The target was a carrier domain-containing protein from Actinomycetes.

Target sequence: MKPVQIHIREFVFRHLDGVEIDDDEDLFDGGHANSLFVVQLVLWLERTFGIALSGRDLDIDNFRTIGSIAAFVERKNVSAAVSGSV

Starting nanobody binder, numbered sequentially along the chain: EVQLVESGGGVVQPGGSLRLSCAASGFTFSKYSMYWYRQAAGIERELIASIKSNGKTYYVDSVKGRFTISRDNSENTMYLQMNSLRAEDTGLYYCAKKEITILGILLGIPPPIYWGQGTLVTVSS

A model of the two together, with the target as the first chain:
């Protein structure tokens, strides 16, 4: 069973053309991530971790880095885990 | 509100050094990349250096090896150490923060930039 952060690191690596990005590195600064990446990420997060994302969740502070995304998913999974398994 | 205040500019001879500071407030400084731009007379502002929240740096070729960008997250301050200054380095120096939002990315809107007021660097003999 992989930690959430490892799953997200692998997703970022696949979808940003094999560019290795540190877990604390801003994904959107410098032009690596674009609108397509954001759409793919949101859909993948919902499917993979069984979470629902709303417009309020689409805050840059939730998505700025691999670490931030992992922390966000963990927060959503704690809330969702009461209602079912992931 | 976001505020950026540059300081440390002045008049210096060619080959001299200056250290610029950018005091930041109104946002979580440690989470954001920060940027130095400069503007010579009659020219658009140009990016010269940047530093990510994790400390990774970028420099344009014209300043690489002469300028060093750094940050102190405990003081909410970014610095630019400028060595081996040349006449062509003369200009207004601005620190900057980009306002990146997920909605802006999805809509394809370039992020607005928050600017300081600038600090003047004059390199003359």
């Amino acid at each position: 069973m992989k930690p959430v952060q490892i799953h997200i690191r692998e997703f970022v690596f696949r979808h940003l053309d094999g560019v290795e990005i540190d877990d604390d590195e801003d994904l959107f600064d410098g032009g690596h991530a674009n609108s397509l990446f954001v759409v793919q990420l949101v859909l993948w997060l919902e499917r993979t971790f069984g979470i629902a994302l709303s417009g309020r969740d689409l805050d840059i502070d939730n998505f700025r880095t691999i670490g931030s995304i992992a922390a966000f998913v963990e927060r959503k999974n704690v809330s969702a885990a009461v209602s079912g398994s992931v | 509100e976001v505020q950026l205040v540059e300081s440390g500019g002045g008049v210096v001879q060619p080959g001299g050094s200056l250290r610029l500071s950018c005091a930041a407030s109104g946002f979580t400084f440690s989470k954001y990349s920060m940027y130095w731009y400069r503007q010579a007379a009659g020219i658009e502002r140009e990016l010269i250096a940047s530093i990510k929240s994790n400390g990774k740096t970028y420099y344009v070729d014209s300043v690489k090896g002469r300028f060093t960008i750094s940050r102190d997250n405990s003081e909410n301050t970014m610095y630019l150490q400028m060595n081996s200054l040349r006449a062509e380095d003369t200009g207004l120096y601005y620190c900057a923060k980009k306002e990146i939002t997920i909605l802006g990315i999805l809509l394809g809107i370039p992020p607005p930039i928050y600017w300081g007021q600038g600090t003047l660097v004059t390199v003359s003999s």

All structures and binding effects were computed predictions, not measurements.

## Variant 1: L106H

Binder L106, in CDR3, rested against target V38. The model suggested that L106H hindered recognition relative to the template (the best design so far, here the starting sequence). No reliable pose emerged, possibly because polar histidine suited this hydrophobic contact poorly.

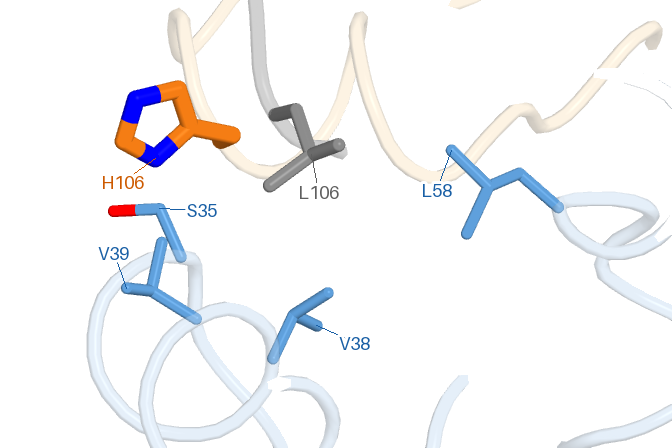
L106H near target S35, V38, V39 and L58, with the old side chain gray, the new one orange and target residues blue. Here and below, any dashes link polar atoms that lie close in one sampled model; the text follows the consensus of the predictions, so the two can differ.

## Variant 2: K31Q

Binder K31, in CDR1, only grazed target D26, D61 and R64. K31Q was flagged for a possible affinity loss and was not kept. The variant could not be placed confidently, but losing a positive charge near two aspartates may have mattered.

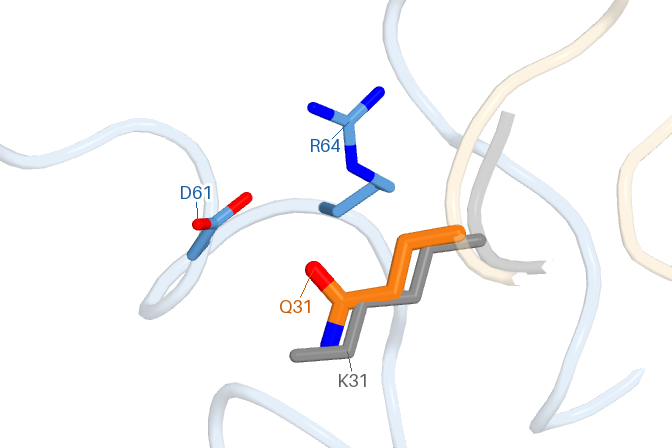
K31Q beside target D61 and R64.

## Variant 3: L106F

Phenylalanine replaced the CDR3 leucine that touched target V38. L106F pushed predicted binding downward, and leucine stayed. The pose was uncertain. Together with L106H, this suggested that the site preferred an aliphatic side chain to a ring, even a hydrophobic one.

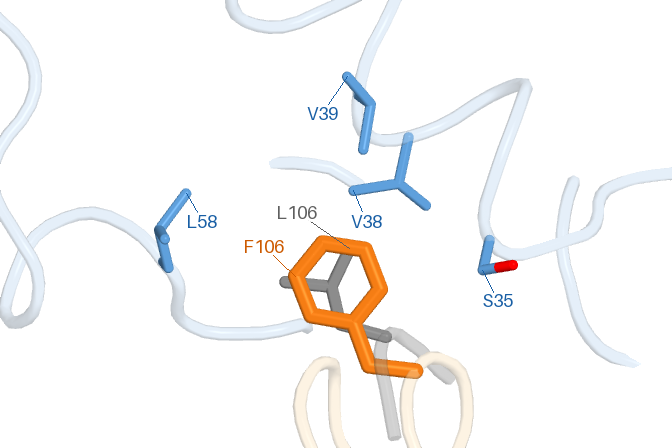
L106F with target S35, V38, V39 and L58.

## Variant 4: Y35F

Binder Y35, in CDR1, hydrogen-bonded to target D29. Per the model, Y35F probably did not alter affinity, and the template was unchanged. Lacking the hydroxyl, F35 made no persistent target contact, so the bond appeared to contribute little in this template.

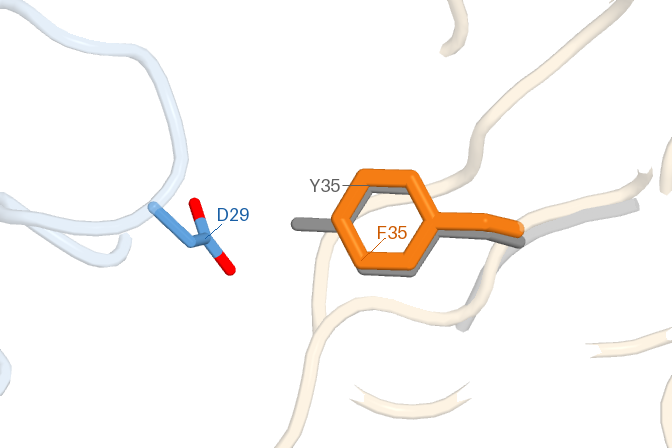
Y35F beside target D29.

## Variant 5: N54T

Binder N54, in CDR2, lay against target D24 and hydrogen-bonded to it. Set against N54T, the template was predicted to remain the better binder. No dependable pose was obtained; the shorter, branched threonine may have been unable to reproduce the amide's bond.

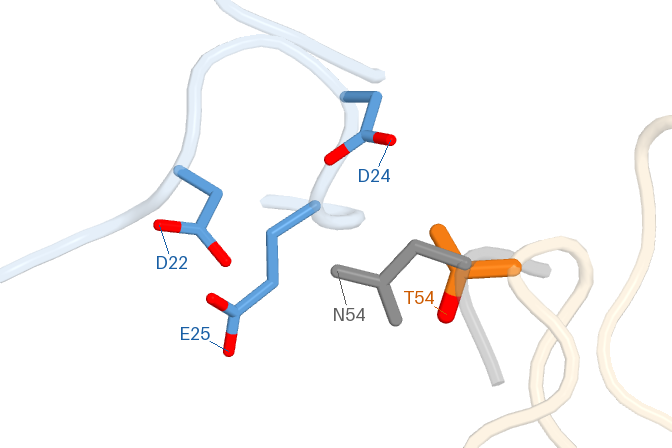
N54T near target D22, D24 and E25.

## Variant 6: I102Y

Binder I102, in CDR3, nestled among target F28, L58, I60 and F63. Modelling suggested that I102Y hindered recognition, and it was dropped. Its binding geometry was unresolved, but tyrosine was plausibly too bulky or polar for this hydrophobic cluster.

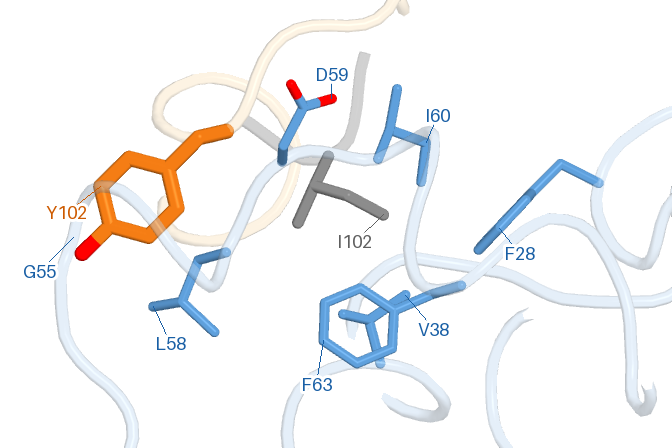
I102Y among target F28, V38, G55, L58, D59, I60 and F63.

## Variant 7: I102R

Arginine replaced the same isoleucine, which contacted target F28, L58, I60 and F63. I102R drew a flag for possible affinity loss, and isoleucine stayed. Again no convincing pose formed. Both substitutions were consistent with a preference for a compact, nonpolar side chain.

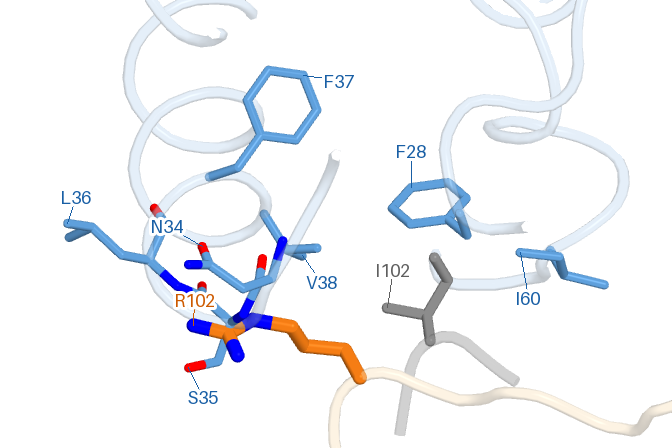
I102R laid onto the template's pose, with target F28, N34, S35, L36, F37, V38 and I60.

## Variant 8: N54H

Histidine replaced the CDR2 asparagine bonded to target D24. N54H moved computed binding downward and was discarded. The pose was unreliable, but with threonine also disfavored, the site seemed to depend on asparagine's particular shape and hydrogen-bonding geometry.

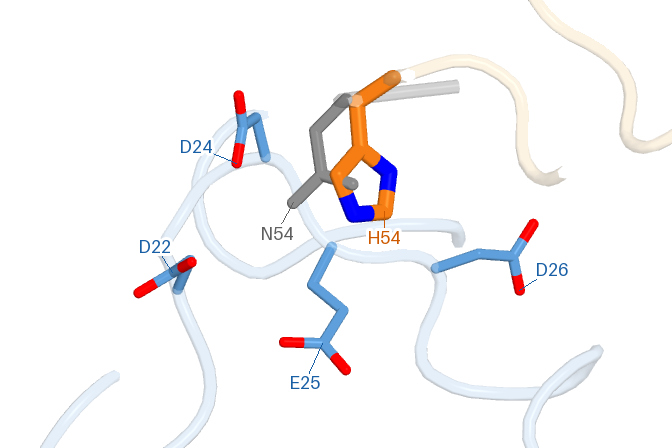
N54H near target D22, D24, E25 and D26.

## Variant 9: S33G

Binder S33, in CDR1, touched and hydrogen-bonded to target D29. According to the model, S33G probably boosted affinity, and this variant became the template. G33 bonded to D29 through its backbone and binder Y35 now leaned on that aspartate, although binder Y32 lost its hydrogen bond to target R64. Removing the side chain may have let D29 settle closer to the loop.

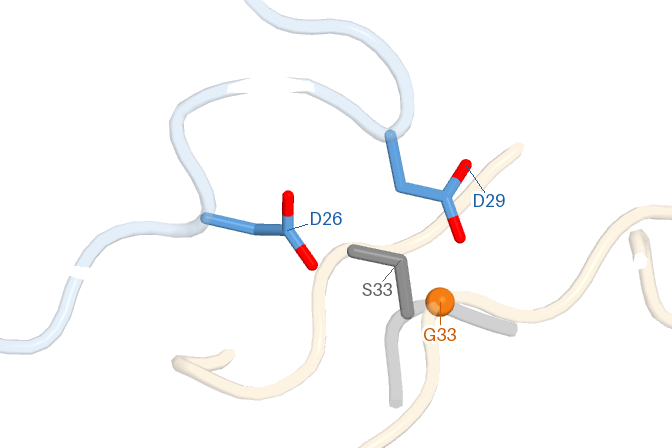
S33G beside target D26 and D29.

## Variant 10: Y32W

Binder Y32, in CDR1, still lay against target R64. With Y32W, the variant was predicted to outperform the template by a wide margin, and the mutation was carried forward. W32 kept that contact and also reached target I60. The larger indole probably offered more surface to the arginine, a common partner of aromatic rings.

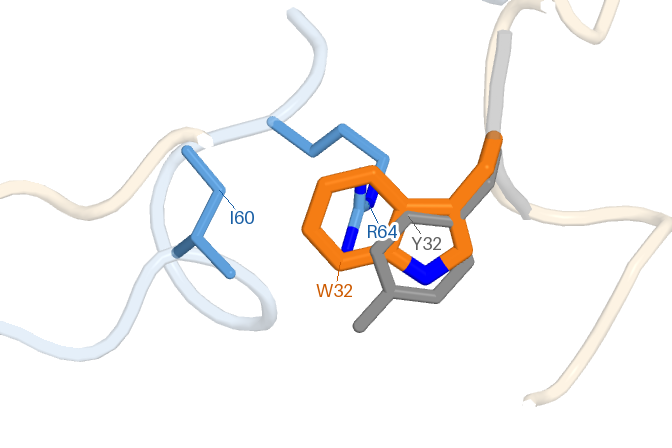
Y32W with target I60 and R64.

## Variant 11: I100L

Binder I100, in CDR3, contacted target F28 and D29. The model indicated that I100L severely hindered recognition, so isoleucine stayed. L100 touched only D29, and binder K52 lost a hydrogen bond to the backbone of target D26. Since the two residues are isomers, branching position probably determined the fit against F28.

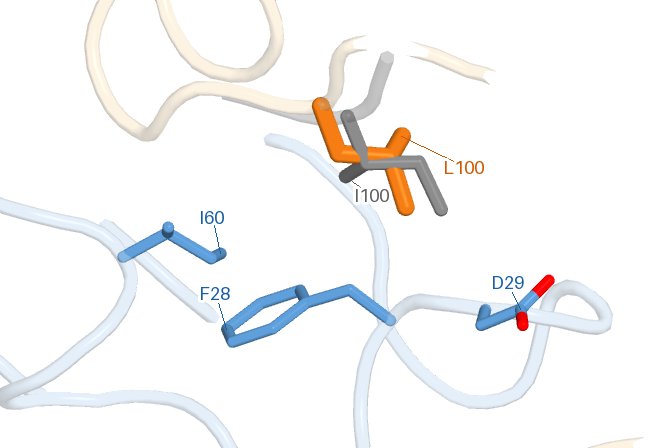
I100L near target F28, D29 and I60.

## Variant 12: K31S

In this template, binder K31 formed a salt bridge with target D61, rested on target R64 and hydrogen-bonded to it through the backbone. K31S was flagged for a large predicted affinity loss and rejected. S31 kept only the backbone bond, and binder K52 lost its bond to target D26. Lysine's charge and reach both appeared useful.

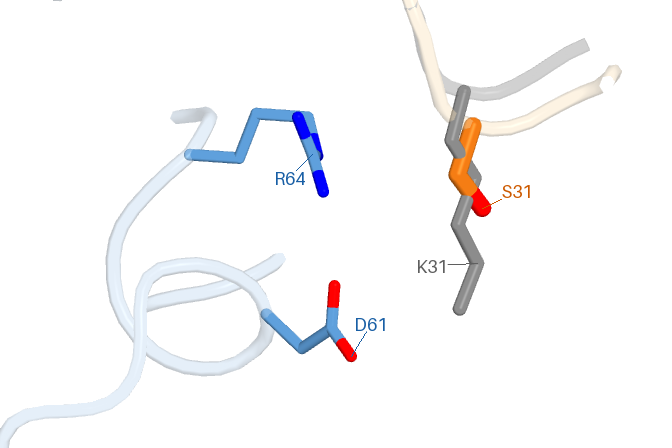
K31S beside target D61 and R64.

## Variant 13: K52R

Binder K52, in CDR2, lay along target E25, formed a salt bridge with it and bonded to the target D26 backbone. K52R drove predicted binding sharply downward and was not adopted. R52 merely brushed target D29, G30 and H32, while binder K56 lost its salt bridge to target D22. Despite its equal charge, the broader guanidinium group apparently did not fit where lysine had.

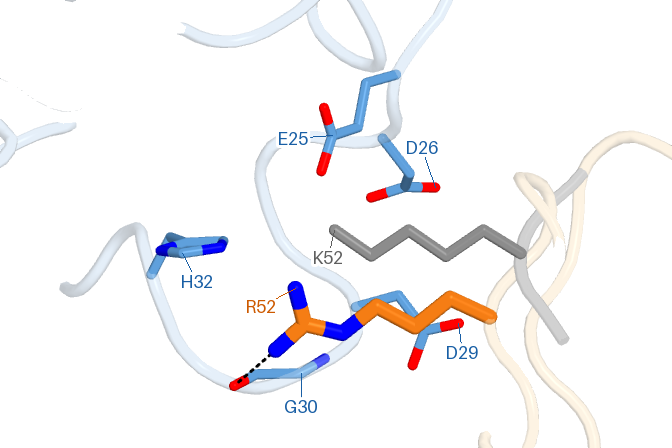
K52R among target E25, D26, D29, G30 and H32.

## Variant 14: L103E

Binder L103, in CDR3, had no consistent contact with the target. Per the model, L103E probably raised affinity, and it joined the template. E103 likewise made no lasting contact, and binder W32 no longer touched target I60. The contacts did not explain the gain.

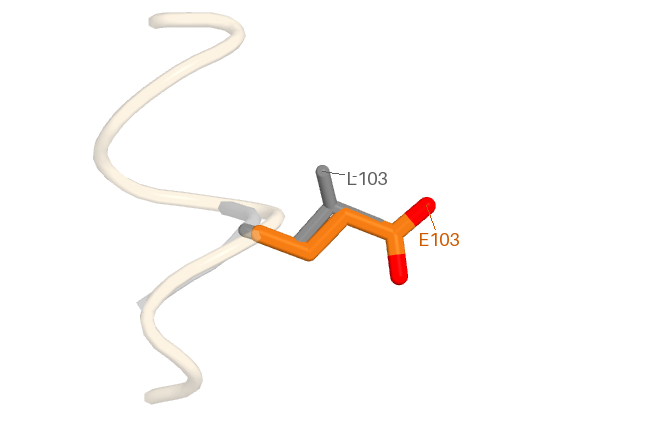
L103E, with no target residue close enough to be drawn.

## Variant 15: K56N

Binder K56, in CDR2, formed salt bridges with target D22 and E25 and rested against the latter. Compared with K56N, the template was expected to remain by far the better binder. No trustworthy pose was found. A short, neutral amide presumably could not replace a charge shared between two carboxylates.

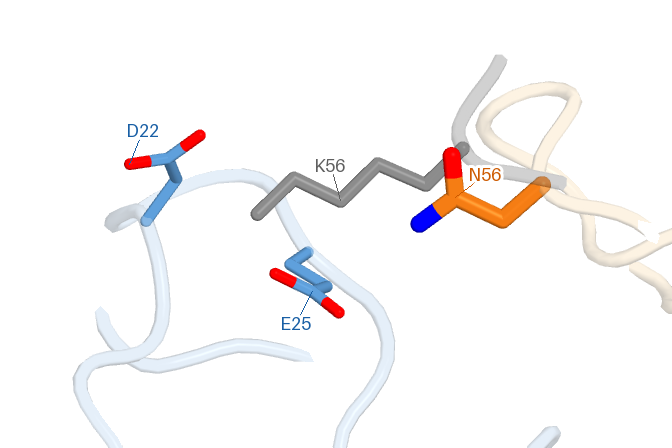
K56N beside target D22 and E25.

## Variant 16: W32R

Binder W32, in CDR1, lay against target R64. The model suggested that W32R greatly hindered recognition, and tryptophan stayed. R32 gained a salt bridge to target D61 but placed its positive charge against R64. Binder K31 lost its own bridge to D61 and its backbone bond to R64, and binder K52 lost its bond to target D26. Repulsion and competition for D61 probably outweighed the new pairing.

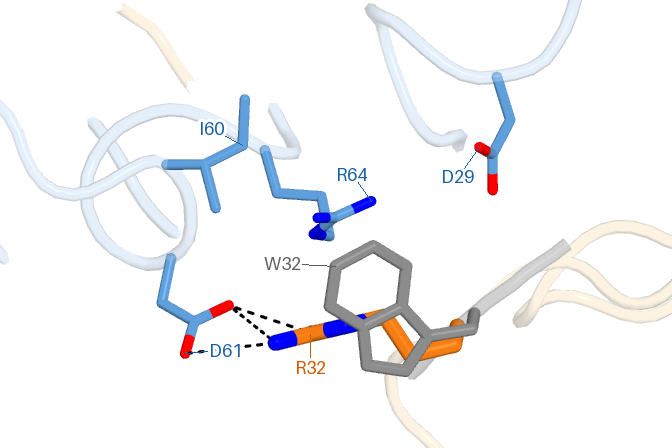
W32R near target D29, I60, D61 and R64.

## Variant 17: I105T

Binder I105, in CDR3, touched target F28, N34 and S35. I105T registered as possibly neutral for predicted affinity, and the template was retained. T105 kept the contacts with F28 and N34, suggesting that the one with S35 was dispensable.

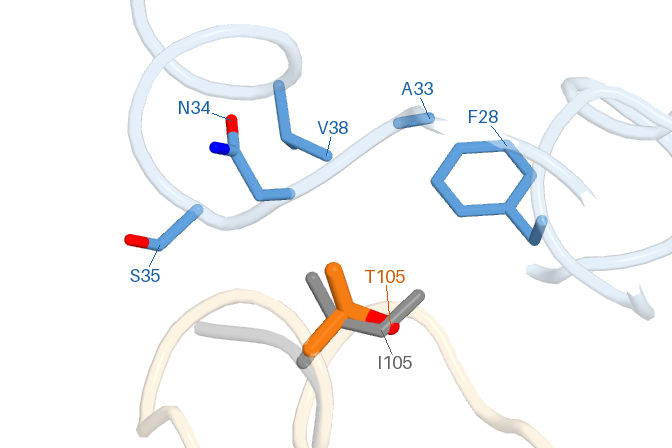
I105T with target F28, A33, N34, S35 and V38.

## Variant 18: K31S

K31S was tested again, now in the template carrying L103E, where the lysine still paired with target D61 and contacted target R64. It pushed modelled binding steeply downward and was not kept. S31 retained both packing and a backbone bond with R64, but not the salt bridge. Binder G33 and K52 lost their bonds to target D29 and D26, respectively, and binder I102 lost contact with target D59. All substitutions at position 31 removed the positive charge, the likely common cause.

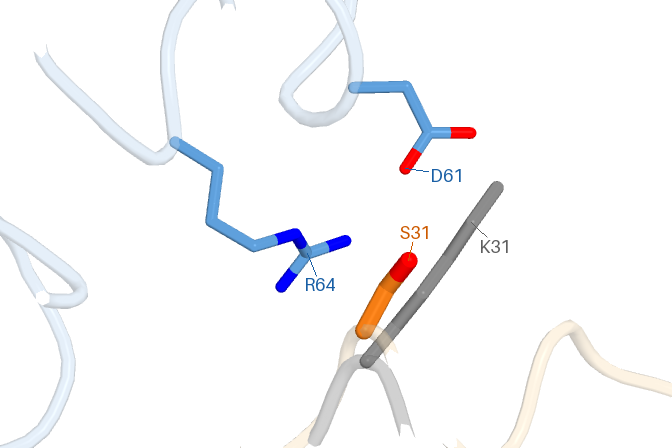
K31S with target D61 and R64.

## Final design

The best design was variant 14, carrying Y32W/S33G/L103E. It ranked far above the start, and its interface was predicted with confidence.

Final sequence: EVQLVESGGGVVQPGGSLRLSCAASGFTFSKWGMYWYRQAAGIERELIASIKSNGKTYYVDSVKGRFTISRDNSENTMYLQMNSLRAEDTGLYYCAKKEITIEGILLGIPPPIYWGQGTLVTVSS

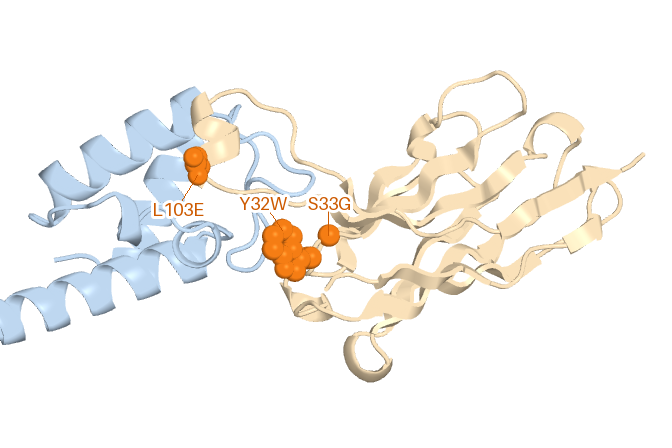
The final complex, with the target pale blue, the binder pale orange and side chains differing from the start as orange spheres.

The predictions favored lysines at binder positions 52 and 56 facing the target's acidic D22–D26 stretch, asparagine at 54 for target D24, and another lysine at 31 for target D61. They also favored a large aromatic residue at binder position 32 against target R64, and glycine at 33 beside target D29. In CDR3, aliphatic I100, I102 and L106 suited the hydrophobic target surface formed by F28, V38, L58, I60 and F63, while glutamate was preferred to leucine at 103 without a steady contact.

The binder's Y35 and I105 each tolerated the one substitution tested. The predictions disfavored rings at binder positions 102 and 106, arginine at 32 or 102, threonine or histidine at 54, and loss of charge at 31 or 56. Even the conservative I100L and K52R carried large predicted penalties, suggesting that this target required a matching side-chain shape as well as matching chemistry.